# Mutating a minibinder against a Paracoccus extensin-like protein

The target is the extensin-like C-terminal domain-containing protein from Paracoccus.

Target sequence: MPPALAQAEFAVCRLALHALGVRFQPQPPIASDTDPACGIVRPVLLTDLGAGVAVDGAPVTTCQTALRLALWLRREVAPAAAALPGAPRVERIATGPGYQCRERVGDGSAKLSEHATGAAIDITGFGFSDGSRIDIASREAEGSMAEAFQKAVRHGACLYFTTVLGPGSNAAHDTHLHFDSAARKGGWRICE

Starting binder: MEFDKSKFKYFSDEEIEKLVSLALNDPEYDVDDIEELLFNVLKNKFGGDEARELAREIIEEAME

A model of the two together, with the target as the first chain:
Amino acid sequence: MPPALAQAEFAVCRLALHALGVRFQPQPPIASDTDPACGIVRPVLLTDLGAGVAVDGAPVTTCQTALRLALWLRREVAPAAAALPGAPRVERIATGPGYQCRERVGDGSAKLSEHATGAAIDITGFGFSDGSRIDIASREAEGSMAEAFQKAVRHGACLYFTTVLGPGSNAAHDTHLHFDSAARKGGWRICE
Amino acid sequence: MEFDKSKFKYFSDEEIEKLVSLALNDPEYDVDDIEELLFNVLKNKFGGDEARELAREIIEEAME
Repeated sequence: MPPALAQAEFAVCRLALHALGVRFQPQPPIASDTDPACGIVRPVLLTDLGAGVAVDGAPVTTCQTALRLALWLRREVAPAAAALPGAPRVERIATGPGYQCRERVGDGSAKLSEHATGAAIDITGFGFSDGSRIDIASREAEGSMAEAFQKAVRHGACLYFTTVLGPGSNAAHDTHLHFDSAARKGGWRICE
Repeated sequence: MEFDKSKFKYFSDEEIEKLVSLALNDPEYDVDDIEELLFNVLKNKFGGDEARELAREIIEEAME
């Protein structure tokens, strides 16, 4: 087995994070005493996505999750913020913890949540340079720029993640966006 | 041990986007392919031997 090939994926992804100015801390491998399918071989703890955007929540994810999040920020979130009144900059993204060893919705099918392998991240809100915030919430028929921003960044995430859920998907998602990279046949995506 | 990010001061935005695209596209690279990408970026700023050495240093730091 060529050991250099086994590391190339992580090296390229880590180089991409560094080149984008993402600040992260490599973490020791994560494993679970109760479920051997949970864990992350090379976890990263995120503190900053570059471009002056701090990350609240200290999420622990795979490098690929972090990279896709950083690109979503640059390519979807920042342009959406520029369309808000006053064109504030995003300075902060609030998240959940990333890694969580748990099953998907329901009662313990064999199917783990993508959080269980570090392939998922929840977004709870945004802080801006003018001191304002947009927290994720149900905004049906609000008719506001906060609604427009939230919808724009949510659907834009579908370009980077194979599963995007949020308010209206079910009651569990009324206060956050959920992104994950579950493998899906035929290029199928869940974009809600 | 923190990675020395100053080595990317020589990369243009377009060159960074190439690196990002390679990282996203589920590449079938080995270390030599990564080194060659970095070398081709750096040779525009350094002599060939110096660019090669720097490319190797960047890879070594990223693998730590």

All structures and binding effects here come from computational predictions, so treat them as plausible estimates rather than measurements.

## M63K and E64Q

Together, M63K and E64Q rank worse than the starting binder, which remains our working design. At the binder's tail, Met63 rests against the target's Gln7 and Ala11, while Glu64 grazes its Arg14. The variant has no reliable docked position, and the effects of the two mutations can't be separated.

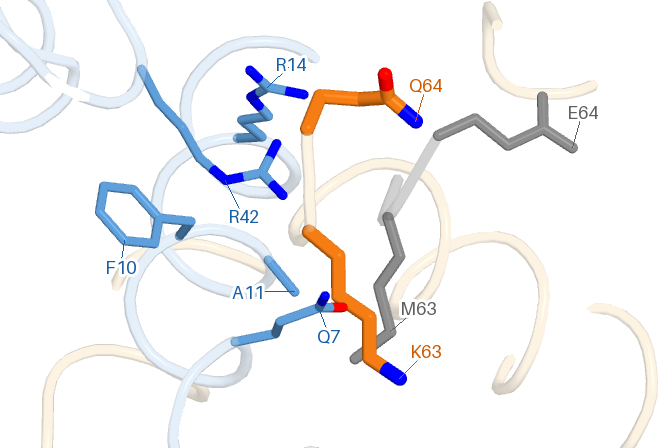
M63K and E64Q laid onto the earlier pose near target Gln7, Ala11 and Arg14, with old side chains gray, new ones orange and target residues blue. Dashes in these pictures mark polar contacts in a single prediction; a bond that most other predictions lack is treated as absent in the text.

## K7L

K7L is predicted to be beneficial and enters the working design. Neither lysine nor leucine holds a contact from this spot in the binder's first helix, so the effect is presumably indirect. Far along the chain, binder Met63 gains a backbone hydrogen bond to target Gln7 and packing against Ala8.

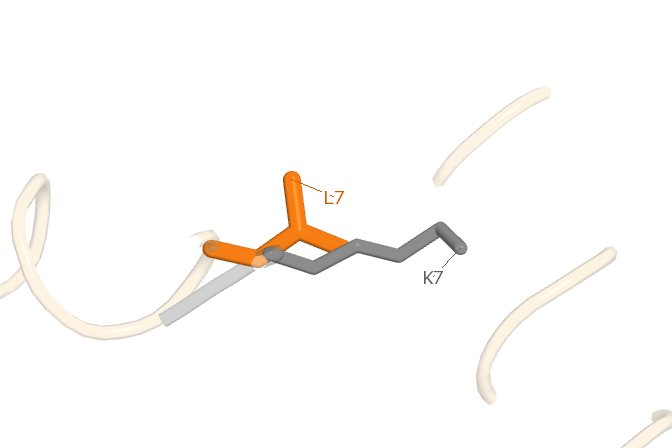
K7L, with no target residue close enough to draw.

## P27M

P27M is predicted to be neutral and is left behind. The binder's loop proline only brushes target Leu5, and methionine finds no lasting partner, so little seems to be at stake.

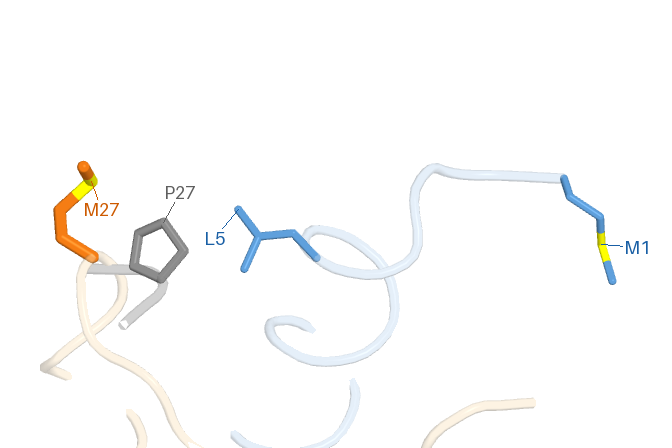
P27M beside target Met1 and Leu5.

## K5E and Y29F

Combining K5E with Y29F leaves the ranking about level, and neither is kept. Binder Lys5 skims target His18, whereas glutamate forms a salt bridge with target Arg23. Binder Tyr29 lies against the target's Ala8, Glu9 and Val12, hydrogen bonding to the backbone of the first two. Phenylalanine lacks the hydroxyl for those bonds and settles against Leu5, Ala8 and Val12. Binder Asp26 also ends up near the like-charged target Glu9, so gains and losses may cancel.

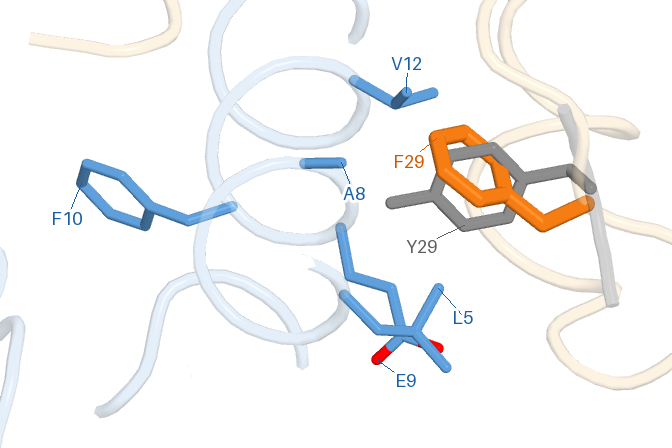
Y29F among target Leu5, Ala8, Glu9 and Val12.

## A23F and Y29R

A23F with Y29R is computed to be strongly unfavorable, and both are dropped. Binder Ala23, in the second helix, sits against target Val12 and makes a backbone hydrogen bond to Gln64. A phenyl ring may not fit there, though Tyr29's replacement by a charged arginine could also contribute. The prediction settles on no dependable pose.

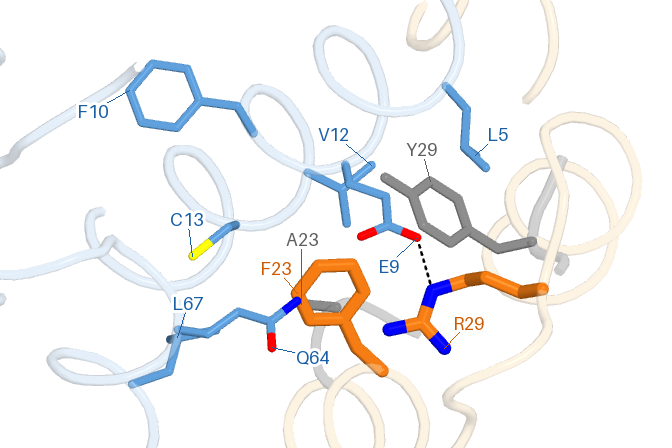
A23F and Y29R near target Glu9, Val12, Cys13 and Gln64.

## F8Y

F8Y is expected to hurt, so the binder keeps Phe8. This first-helix ring lies against the target's His18 and Ala19, and with tyrosine the docking becomes uncertain. Perhaps the added hydroxyl is crowded, or is partly buried without a hydrogen-bonding partner.

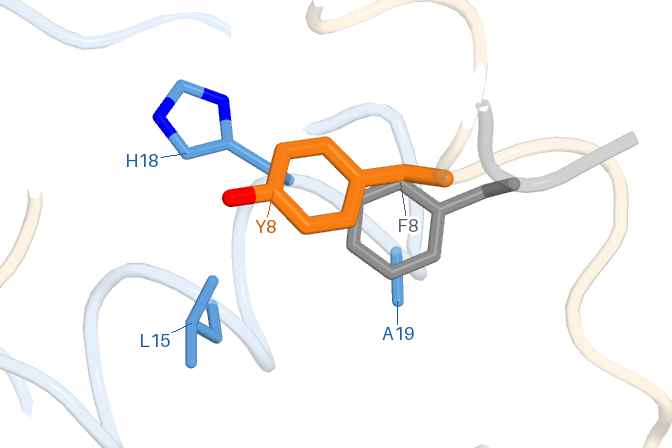
F8Y beside target Leu15, His18 and Ala19.

## E64D

The prediction is essentially unchanged by E64D, which is not adopted. Either acid at the binder's last position only grazes target Gln7 and Arg14, so side-chain length seems to matter little.

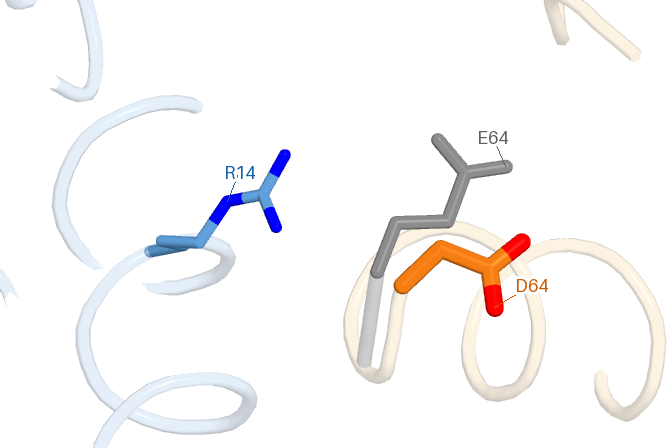
E64D near target Arg14.

## K5V and Y29A

K5V plus Y29A ranks better, and both join the working design. Valine gives the binder a compact, nonpolar contact with target His18, which lysine only skimmed. Ala29 gives up all of tyrosine's contacts, which suggests they are dispensable. Elsewhere, binder Phe8 now reaches target Leu15, and binder Met63 makes a backbone hydrogen bond to target Arg42. Either mutation could account for the gain.

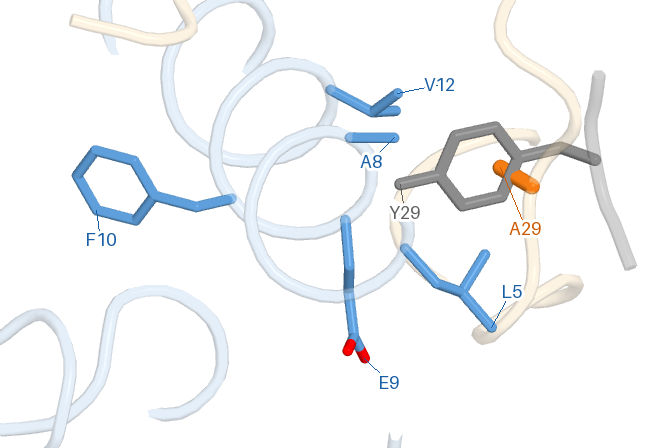
Y29A near target Ala8, Glu9 and Val12.

## E61A and E64Q

E61A and E64Q together are predicted to be neutral, and the working design stays as it is. Binder position 61, in the fourth helix, only brushes target Arg14 as either residue. Positions 63 and 64 lose their backbone hydrogen bonds to target Arg42, with no evident overall cost.

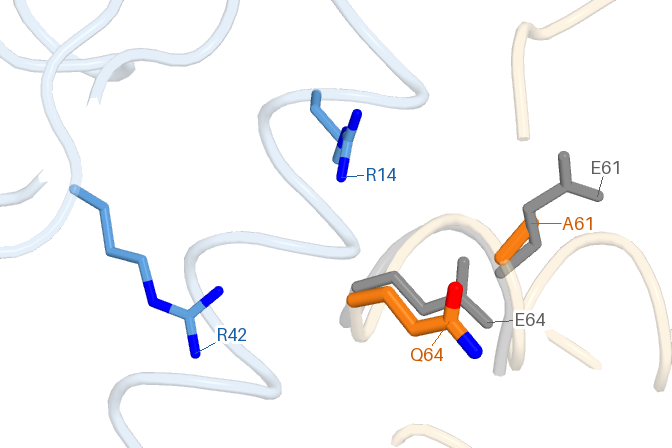
E61A and E64Q near target Arg14 and Arg42.

## M63K

On its own, M63K is computed to be favorable and is carried forward. The binder's lysine keeps methionine's contact with target Gln7 and the backbone hydrogen bond to Arg42, but leaves Ala8 and Ala11. These contacts don't explain the gain. The same mutation ranked worse alongside E64Q in the starting binder, so its effect appears to depend on context.

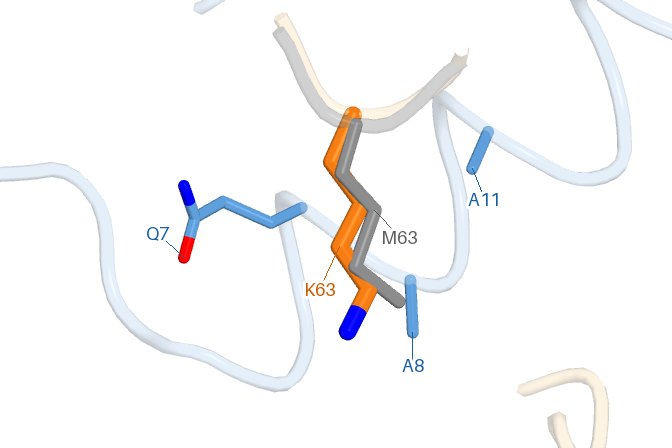
M63K beside target Gln7, Ala8 and Ala11.

## A23I and I59E

The variant with A23I and I59E ranks far worse and is discarded. The binder shifts to a different pose, losing Ala23's contacts with target Val12 and Gln64. Binder Ile59 had only a glancing contact with target Ala11, and glutamate has no steady one. Branched isoleucine may crowd position 23, or the new charge may disturb the binder's fold.

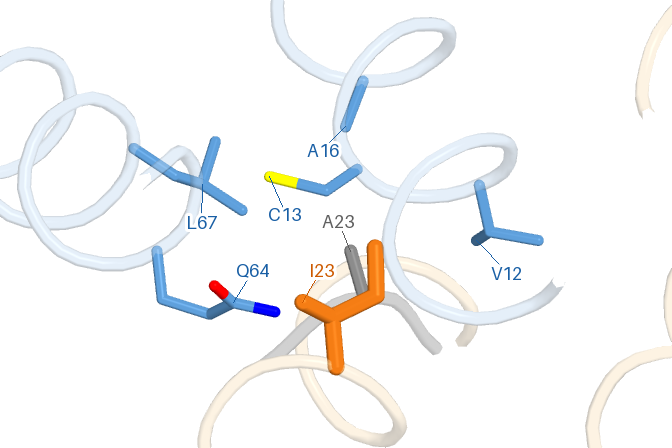
A23I among target Val12, Cys13, Ala16 and Gln64.

## L19I

L19I is predicted to be deleterious, so Leu19 stays in the binder's second helix. Both isomers nestle against target Leu15 and Ala16, but with isoleucine, binder Phe8 loses touch with Leu15. Branching closer to the backbone may upset the fit of this hydrophobic cluster.

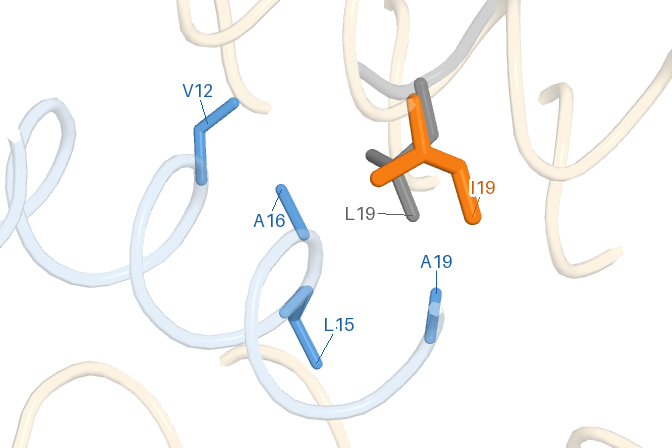
L19I beside target Val12, Leu15, Ala16 and Ala19.

## L22M and V31F

L22M and V31F are jointly expected to help, and the working design takes both. Binder Met22 fits against target Val12, which leucine hardly reached. In the binder's third helix, Phe31 extends valine's contact with target Ala8 to Gln7 and Ala11.

Binder Ala23 also gains target Cys13, and binder Ile34 gains target Ala8, while the tail loses its hold on target Gln7 and Arg42. Broader nonpolar coverage of this alanine-rich target helix plausibly outweighs that loss, though neither mutation can be credited alone.

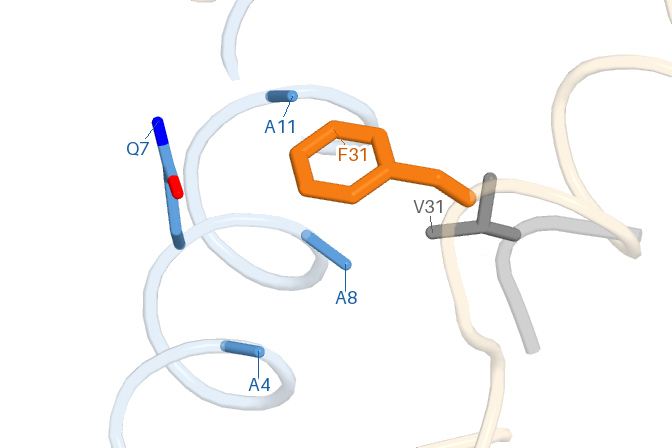
V31F beside target Ala4, Gln7, Ala8 and Ala11.

## F3Y and A23K

F3Y with A23K is predicted to be strongly deleterious, and neither is retained. Binder Phe3 normally covers target Leu15 and His18, while Ala23 tucks against Val12 and Cys13. The variant cannot be placed with confidence. Tyrosine's hydroxyl may contribute, but this is another large drop involving a bigger residue at position 23, which points toward crowding.

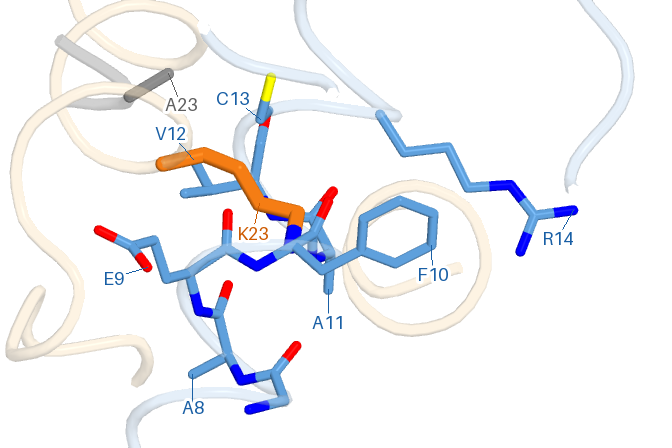
A23K laid onto the earlier pose near target Glu9, Val12 and Cys13.

## F3I

F3I ranks about the same and is not taken up. From the binder's opening loop, isoleucine meets target Leu15 and His18 just as phenylalanine does, suggesting that an aromatic ring is optional. Binder Lys63 also picks up a backbone hydrogen bond to target Gln7.

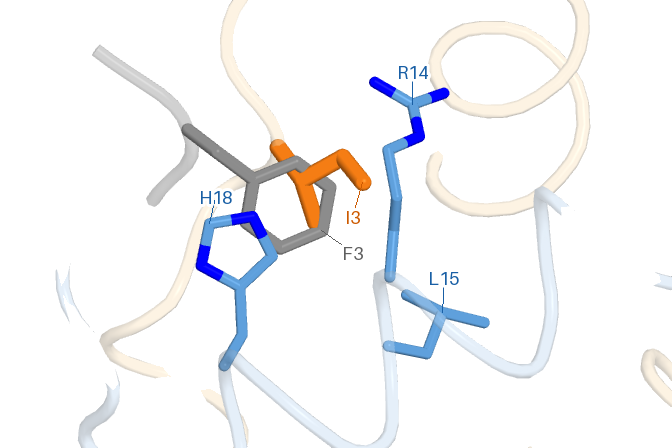
F3I beside target Arg14, Leu15 and His18.

## P27T and K63V

Pairing P27T with K63V is computed to make little difference, so the working design is unchanged. Binder Thr27 loses proline's faint contacts with target Met1 and Leu5. Val63, like lysine, only skims target Gln7 and Arg14, adding a light touch on Ala11 as binder Phe31 leaves it. Both mutated positions look peripheral.

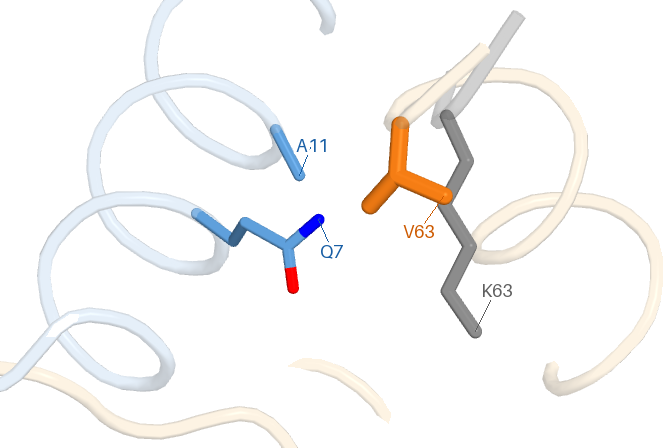
K63V near target Gln7 and Ala11.

## I58M

I58M ranks better and becomes part of the working design. Both residues contact target Leu15 from the binder's fourth helix, and binder Phe31 lets go of target Ala11. Flexible, unbranched methionine may fit Leu15 more comfortably, but the contacts alone don't explain the improvement.

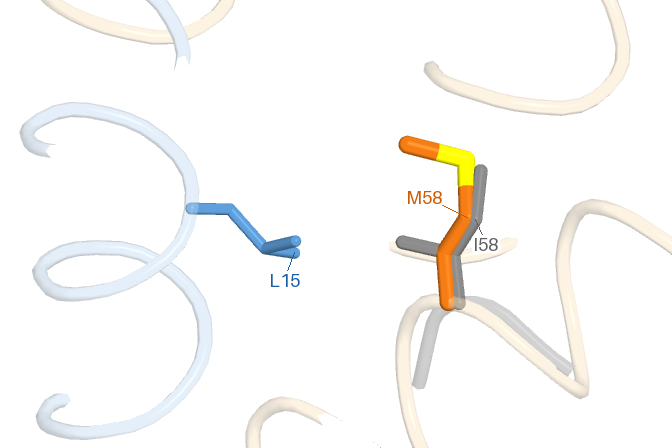
I58M beside target Leu15.

## I16L and L38S

I16L with L38S is computed to be highly unfavorable, and both are set aside. Binder Ile16 rests on target Ala19, and binder Leu38 grazes target Leu15. Neither replacement holds a contact, and the binder docks differently. Small, polar serine may weaken the binder's core, or leucine may fit poorly at position 16.

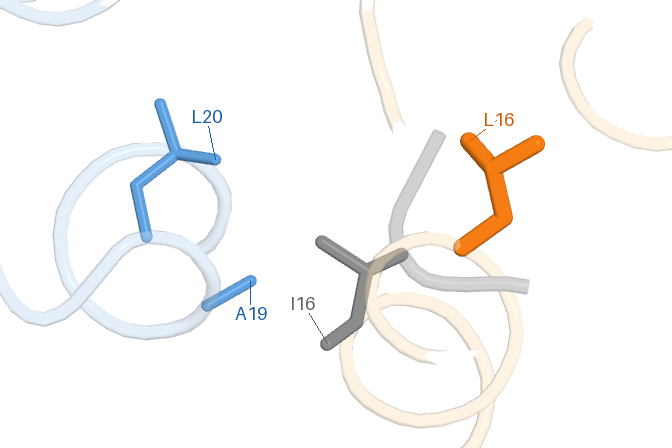
I16L near target Ala19 and Leu20.

## The final design

The best design carries K5V, K7L, L22M, Y29A, V31F, I58M and M63K. It ranks far better than the starting binder, and its interface is predicted with confidence.

Final binder: MEFDVSLFKYFSDEEIEKLVSMALNDPEADFDDIEELLFNVLKNKFGGDEARELAREMIEEAKE

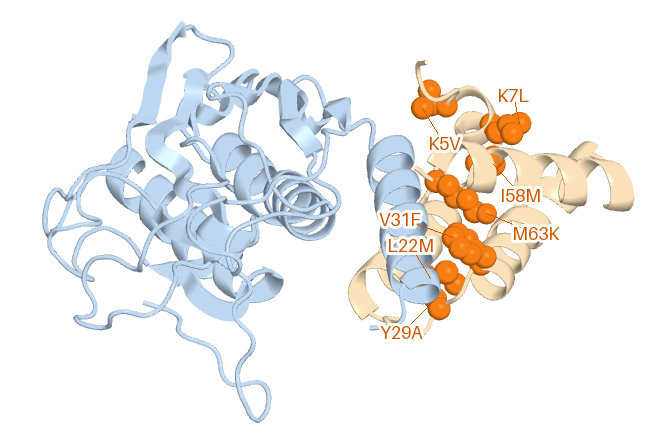
The final complex, with the target pale blue, the binder pale orange and side chains that differ from the start as orange spheres.

## What this target wants

The predictions favor nonpolar coverage of the target helix running through Ala8, Val12, Leu15 and Ala19. Around target Leu15, His18 and Ala19, the binder supplies Phe3, Val5, Phe8, Ile16, Leu19, Met58 and Ala62. Shape appears to matter here: position 3 accepts isoleucine, but position 8 prefers phenylalanine to tyrosine, 19 prefers leucine to isoleucine, and 58 prefers methionine to isoleucine.

Toward target Ala8 and Val12, the favored design uses the sizable hydrophobic side chains of Met22, Phe31 and Ile34, with small Ala23 close against Val12 and Cys13. Binder Val20 and Leu24 extend the nonpolar surface to target Leu71 on a neighboring helix, and binder Glu17 pairs with target Arg75. These last three positions were never mutated, so their importance is inferred from contacts.

The predictions argue against enlarging binder Ala23 or changing Ile16 and Leu38 together, with the caveat that all those variants carried paired mutations. Binder positions 27, 29, 61 and 64 look more forgiving, and the preference at 63 depends on context.